Shaping a nanobody against a Bradyrhizobium DUF6894 protein

The target is a DUF6894 domain-containing protein from Bradyrhizobium, and the sequence used here may be just one domain of it.

Target sequence: MPRYYFDTSDNEKFVPDDVGVEIASFEDVKREASRAMADFAKDVLPGSVVRTLAIVVRDGGGPVLRVGLRFEIEHAAVR

The binder is a 124-residue nanobody, numbered sequentially along its chain rather than by an antibody scheme.

Starting nanobody: QVQLVESGGGLVQAGGSLKVSCAASGRTIDTYTMAWFRQAPGKEREFVSGIRSGDRTAYADSVKGRFTISRDNTKNTVSLQMDSLKPEDTAVYYCAALPYSPSLSRRPEEYDYWGQGTQVTVSS

Predicted structure:
Amino acid sequence: MPRYYFDTSDNEKFVPDDVGVEIASFEDVKREASRAMADFAKDVLPGSVVRTLAIVVRDGGGPVLRVGLRFEIEHAAVR
Amino acid sequence: QVQLVESGGGLVQAGGSLKVSCAASGRTIDTYTMAWFRQAPGKEREFVSGIRSGDRTAYADSVKGRFTISRDNTKNTVSLQMDSLKPEDTAVYYCAALPYSPSLSRRPEEYDYWGQGTQVTVSS
Repeated sequence: MPRYYFDTSDNEKFVPDDVGVEIASFEDVKREASRAMADFAKDVLPGSVVRTLAIVVRDGGGPVLRVGLRFEIEHAAVR
Repeated sequence: QVQLVESGGGLVQAGGSLKVSCAASGRTIDTYTMAWFRQAPGKEREFVSGIRSGDRTAYADSVKGRFTISRDNTKNTVSLQMDSLKPEDTAVYYCAALPYSPSLSRRPEEYDYWGQGTQVTVSS
């Protein structure tokens, strides 16, 4: 079963995954990465003004998927 | 901030079973990456098992098939069921959390929060 590694970045903080997880299909990898990004954002975005998150999924041959999220709060012009 | 407290350690005969638990307070851990590490006297802290956000699990080769990690979100706990225990499993067992990343790491320095540890002793 293929093994995938989920590296994360939060602005400049980078956490490499050196354990990995066996996932049977690439479609499941895409679903897992998307759900992981949703969970990641839920934990870190409240209180943020600008934040850039990424999950890079690697296999034995290198990166195979990147899930990115750019978060911004912009004030509207006040009348 | 999350606080982690391990419990359930003790003395057990080789071949026996023991369950250690990690209770979290201050924050829910339902989406956290959680890991168990252990440290025997004179050795470095080593990865034992982890559970990711989404509840996928991983095990060190030395414990695979004998240990089972689980999460209970209603009790805000992570547990490690240890079966077929061997004297080389003797160590202080630590719970660790990585709340801002779905990554799982064997490196203790990547984890932000740690419990105090619980002693497990396996006699021959």

The site on the target combines strand residues such as Phe6, Thr8, Val15 and Ile55, a helical face running from Glu32 to Val44, and a loop containing Asp17, Asp18, Val19, Gly20 and Val21. The nanobody's CDR3 reaches all of these parts, while CDR2 meets the loop and helix and CDR1 touches the helix. Nothing here was tested at the bench, and all structures and outcomes are computed. Each round makes one substitution in the template, the best design so far, and is compared with it.

The first round, L104Y, is predicted to diminish binding sharply. Leu104 in CDR3 packs against the target's Val19 and forms a backbone-to-backbone hydrogen bond with its Asp18. With tyrosine, the model finds no reliable binding pose. A large ring with a polar tip may fit poorly here.

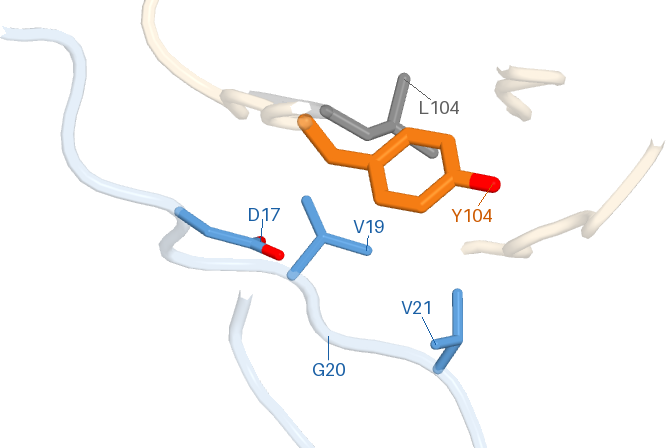
L104Y beside target Asp17, Val19, Gly20 and Val21, with the old side chain gray, the new one orange and the target blue. Throughout, dashed lines are the polar contacts of just the one model drawn; some don't hold up in repeat predictions, and the text doesn't count them.

R106P ranks worse. Arg106 in CDR3 lies against target Asp18 and Val19 and hydrogen-bonds to Asp18, partly through its own backbone. Proline keeps the packing but has no hydrogen bond donor. The binder's Ser105 also lets go of Asp18, and a new salt bridge from its Arg107 apparently cannot compensate.

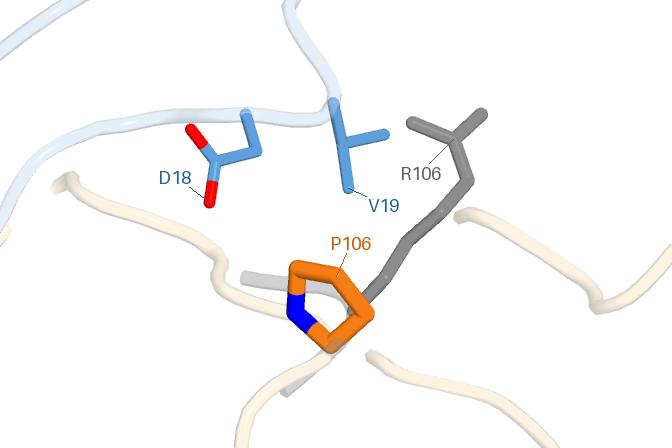
R106P with target Asp18 and Val19.

S103W is predicted to be very harmful. Ser103 in CDR3 hydrogen-bonds to the target backbone at Phe6, Thr8 and Val15, and to the Thr8 side chain. Tryptophan leaves the complex without a dependable pose, probably because it is too large for such close quarters.

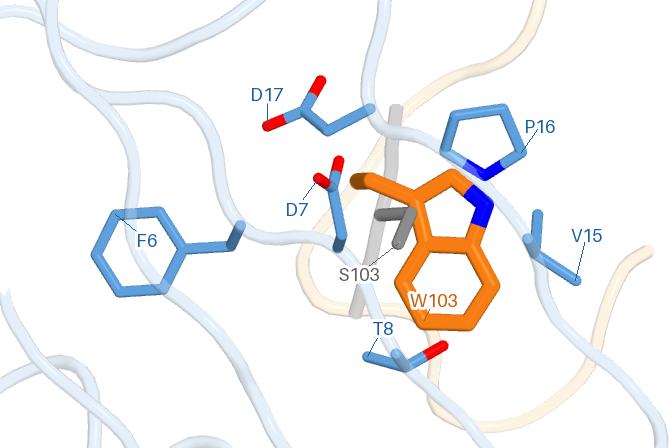
S103W among target Phe6, Thr8, Val15 and Asp17.

With L104D, the design ranks far worse, and its placement on the target becomes uncertain. Aspartate removes the hydrophobic partner of target Val19 and brings a negative charge near target Asp17 and Asp18, both plausible costs.

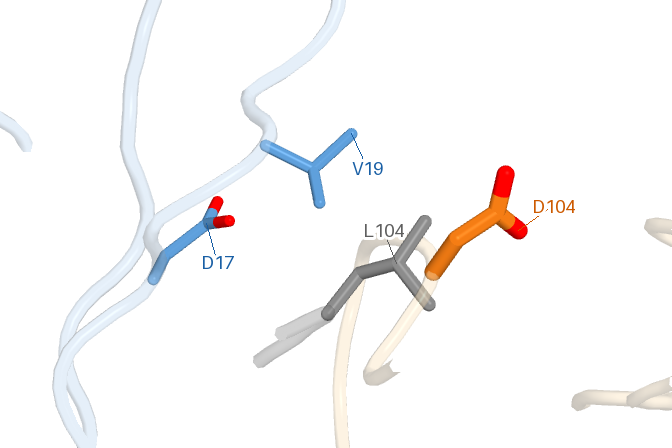
L104D near target Asp17 and Val19.

R52Q is predicted to diminish binding greatly. Arg52 in CDR2 forms a salt bridge with target Asp17, hydrogen-bonds to the Gly20 backbone and packs on Val21. Glutamine, shorter and neutral, makes no lasting contact. The binder's Ser53 and Ser103 also lose hydrogen bonds, suggesting that the arginine steadies the surrounding interface.

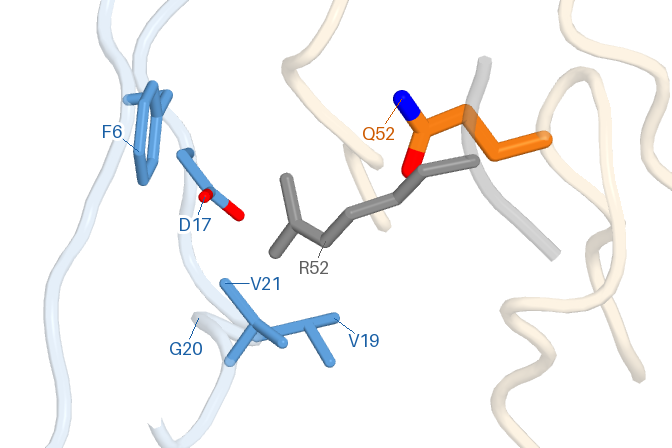
R52Q facing target Asp17, Gly20 and Val21.

R52L also ranks far worse and yields no convincing pose. Leucine could in principle pack on target Val21, but it offers nothing to the charge of Asp17 or the backbone of Gly20.

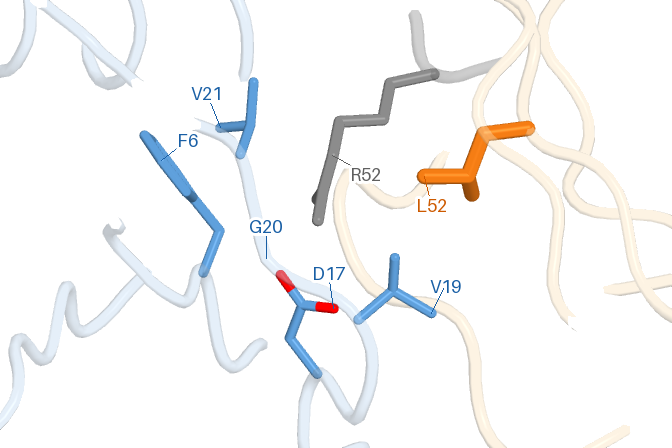
R52L alongside target Asp17, Gly20 and Val21.

L104I is predicted to be strongly harmful, and the model cannot place the binder with confidence. Isoleucine matches leucine in size and hydrophobicity but branches closer to the backbone, so shape may matter beside target Val19.

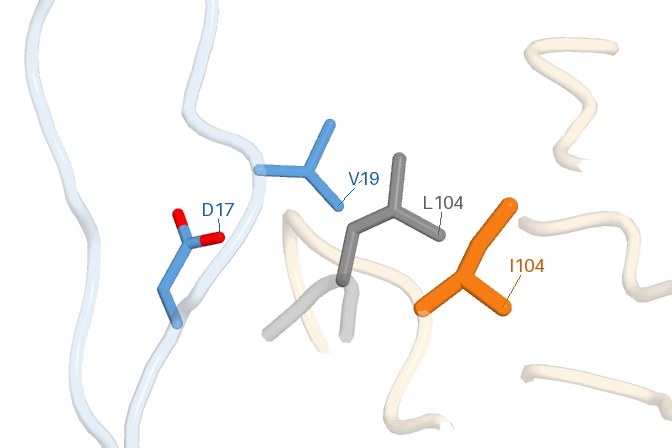
L104I next to target Asp17 and Val19.

P99T is predicted to be harmless but no help, so the template stays. Neither residue at this CDR3 position holds a steady contact with the target. Elsewhere, the binder's Tyr32 and Ser53 gain packing on the target helix, while its Ser105 loses the hydrogen bond to target Asp18.

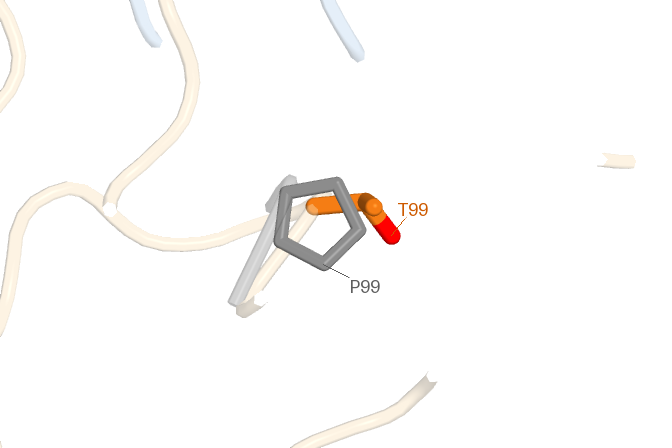
P99T, with no target residue near enough to be drawn.

For R52D, the prediction is greatly diminished binding, with no trustworthy pose. The salt bridge partner of target Asp17 becomes a short side chain of like charge, which probably turns attraction into repulsion.

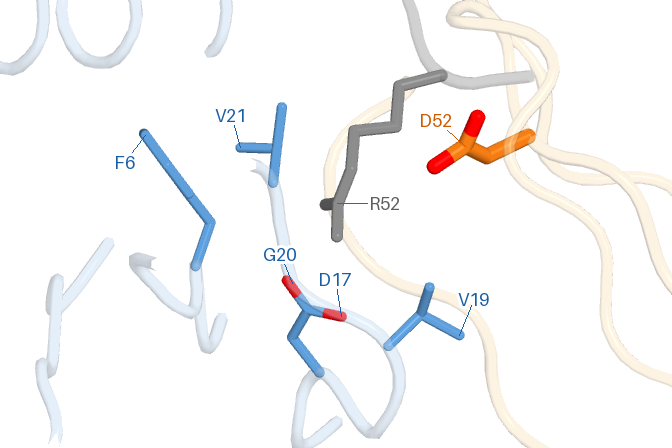
R52D opposite target Asp17, Gly20 and Val21.

L104V ranks worse. Valine only grazes target Val19, and the backbone bond to Asp18 disappears. The nanobody shifts, gaining contacts at target Asp43 and Val44 while its Arg52 loses hold of target Asp17 and Gly20. Leucine's reach seems to help keep the binder seated on the loop.

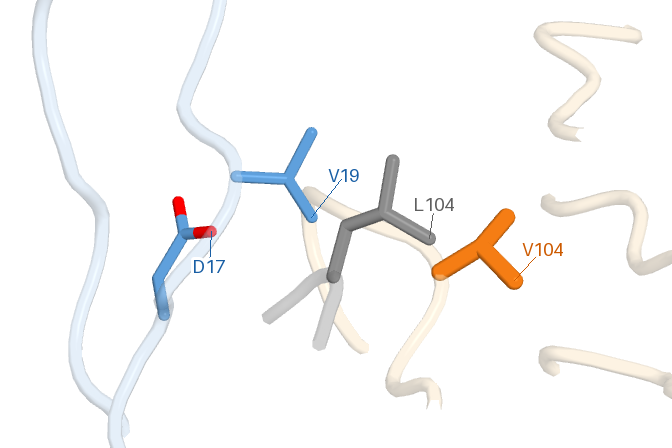
L104V with target Asp17 and Val19.

S103E is predicted to be highly harmful, again leaving the pose unresolved. Glutamate is much longer than serine and would probably crowd the target backbone, while also carrying a negative charge toward target Asp17.

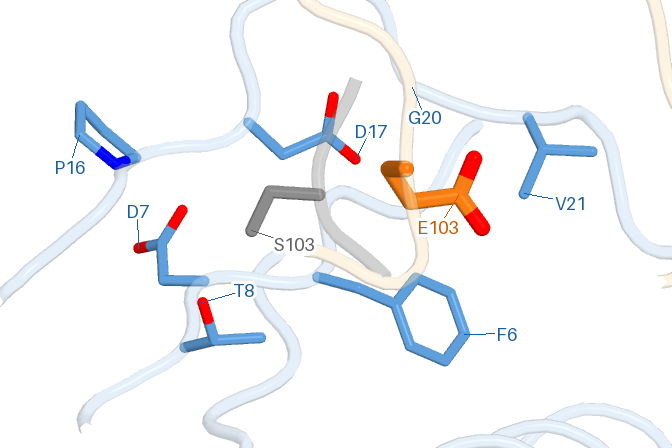
S103E near target Phe6, Thr8 and Asp17.

R107N is predicted to boost binding and becomes the template. Both arginine and asparagine at this CDR3 position merely brush target Asp18, so the contacts do not explain the gain.

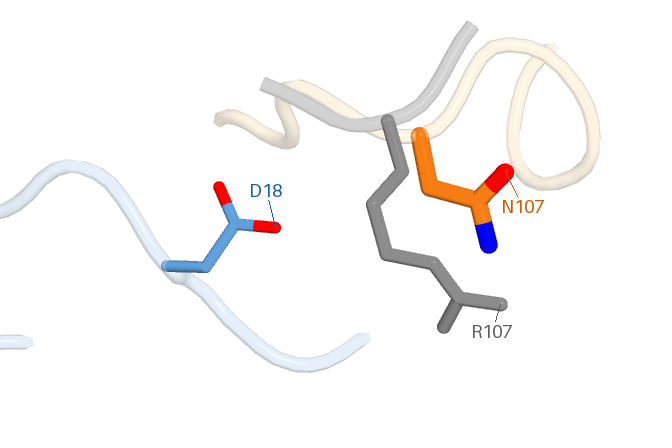
R107N beside target Asp18.

L104F ranks worse than the new template. Phenylalanine keeps the backbone bond to target Asp18 and the packing on Val19, and also reaches Val21. However, the binder's Arg52 leaves target Asp17 and Gly20 for Glu32, and its Leu98 comes away from target Val15. The ring seems to win its extra contact by disturbing its neighbors.

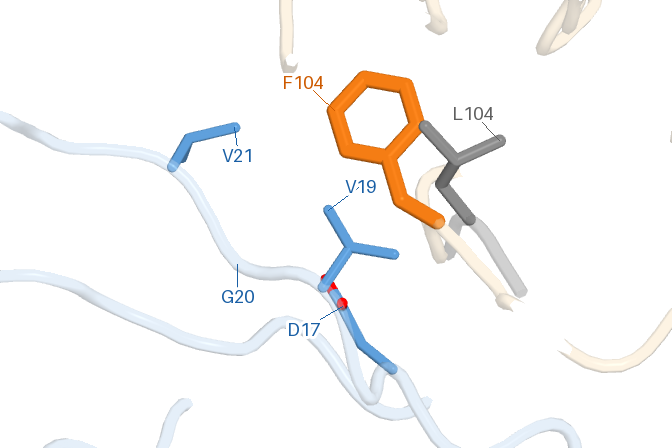
L104F against target Val19, Gly20 and Val21.

S103A is predicted to be harmless, ranking about level with the template, and is not kept. Alanine gives up the serine's hydrogen bonds but packs on target Val15 and Asp17, while the binder's Ser53 gains hydrogen bonds to target Arg35. Set beside tryptophan and glutamate, this suggests that small size matters more here than the hydroxyl.

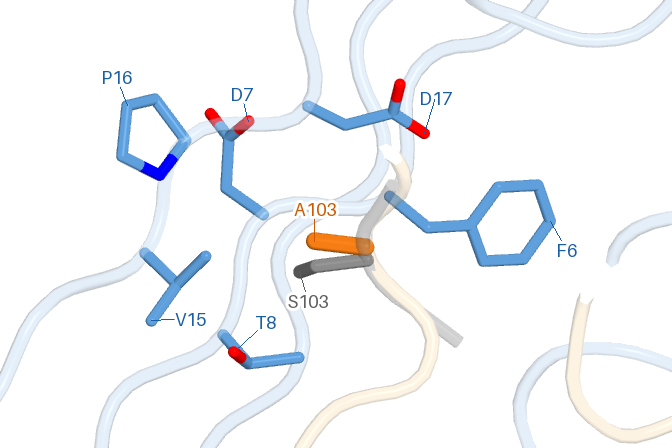
S103A among target Phe6, Thr8, Val15 and Asp17.

S101T is predicted to be helpful and joins R107N in the template. In the preceding template, Ser101 of CDR3 only skims target Thr8, Asp39 and Phe40. Threonine both hydrogen-bonds to Thr8 and packs against it, and the binder's Glu110 gains contact with target Pro16. The added methyl group may fill a small gap while holding the hydroxyl in place.

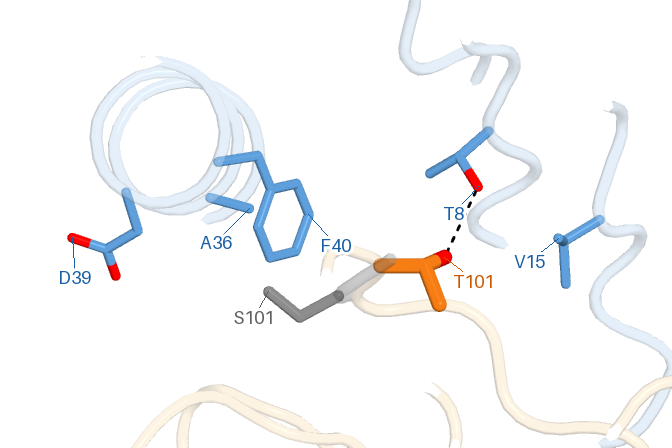
S101T near target Thr8, Val15, Asp39 and Phe40.

R106Y is predicted to diminish binding. Tyrosine retains the packing on target Asp18 and Val19 and the hydrogen bond from its own backbone, but loses arginine's bond to the Asp18 backbone. Some contacts appear elsewhere, while the binder's Arg52 releases target Gly20. As with proline, packing seems unable to replace what arginine offers this acidic loop.

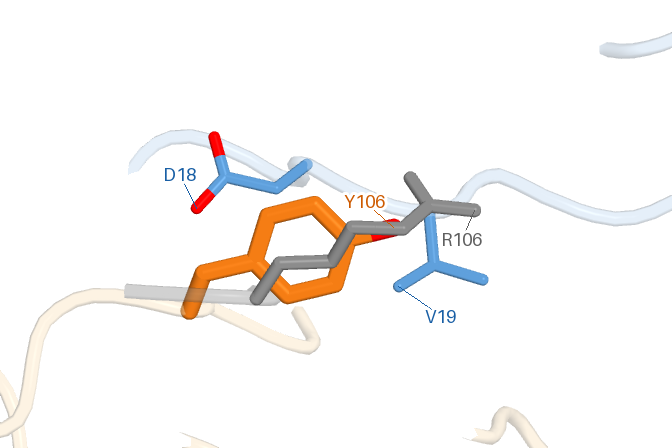
R106Y by target Asp18 and Val19.

Tried again on the updated template, R52L ranks far worse. This time there is a pose, in which leucine scarcely reaches target Val21 and the links to Asp17 and Gly20 are gone. The binder's Thr101, Ser105 and Glu110 lose contacts too, so the improved CDR3 appears still to depend on the arginine.

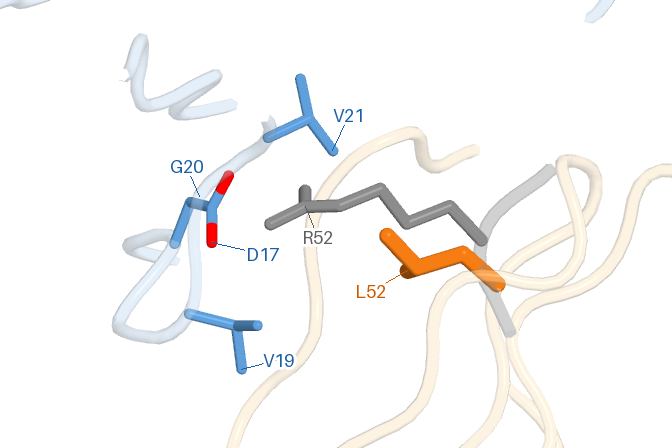
R52L in the updated template, with target Asp17, Gly20 and Val21.

R56Y is predicted to be very harmful. Arg56 in CDR2 packs on target Val21, Ile23 and Glu32, and forms a salt bridge with Glu32. Tyrosine preserves only the packing. The binder's Arg52 takes over that salt bridge, abandoning target Asp17 and Gly20 and approaching the like-charged Arg35. Much of the damage may come from this displacement.

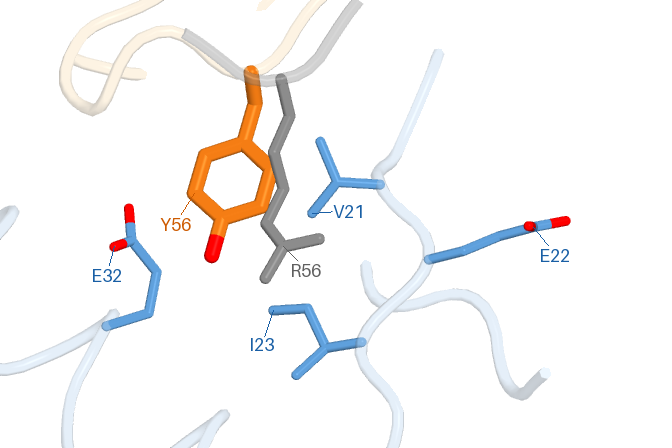
R56Y against target Val21, Ile23 and Glu32.

P102I is predicted to boost binding greatly and is kept. Pro102 in CDR3 sits against target Thr8 and a hydrophobic patch formed by Phe6, Ala36, Phe40 and Ile55. Isoleucine covers the same patch with a larger side chain and, unlike proline, has a backbone NH available. Its backbone now hydrogen-bonds to target Thr8, as does that of the binder's Ser103. The neighboring Thr101 loses its hydrogen bond to Thr8 but adds packing on target Val15. Fuller packing and the new backbone bonds probably both contribute.

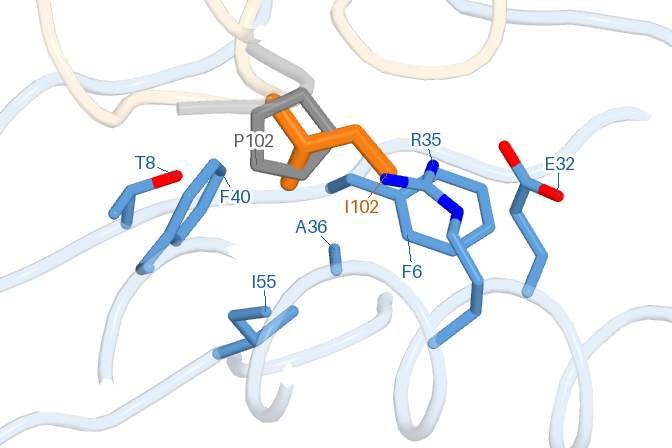
P102I among target Phe6, Thr8, Ala36, Phe40 and Ile55.

The best design overall is S101T/P102I/R107N, which ranks far better than the starting nanobody and has a confidently predicted interface.

Final nanobody: QVQLVESGGGLVQAGGSLKVSCAASGRTIDTYTMAWFRQAPGKEREFVSGIRSGDRTAYADSVKGRFTISRDNTKNTVSLQMDSLKPEDTAVYYCAALPYTISLSRNPEEYDYWGQGTQVTVSS

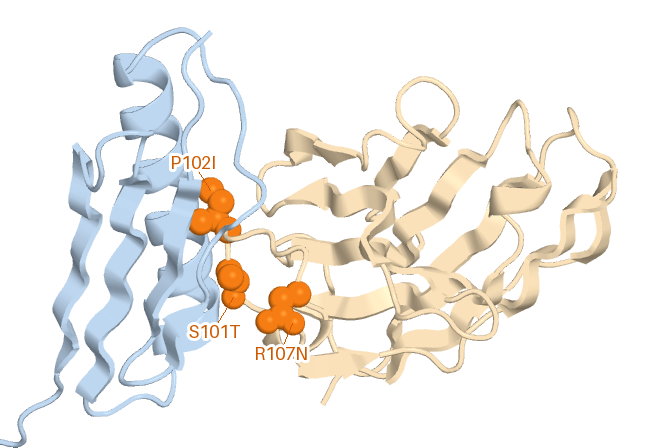
The final complex, with the target pale blue, the binder pale orange and the side chains changed from the start as orange spheres.

For this target, the predictions favor a closely fitted CDR3. At binder position 102, they favor a hydrophobic side chain such as isoleucine on the target's Phe6, Ala36, Phe40 and Ile55, with a backbone free to bond to Thr8. Threonine suits position 101, position 103 needs a small residue such as serine or alanine, and leucine at 104 outranks every replacement tried against target Val19. Asparagine is preferred at 107, for no evident structural reason.

The predictions also favor arginines facing the target's acidic surface: binder Arg52 at Asp17 and Gly20, Arg106 at Asp18, and Arg56 by Val21 and Ile23, although its salt bridge to Glu32 is absent from the final model. The changes to avoid are bulk at 103, negative charge at 52, 103 or 104, and substitutions that pull the binder's Arg52 off the target loop, even when they add contacts elsewhere.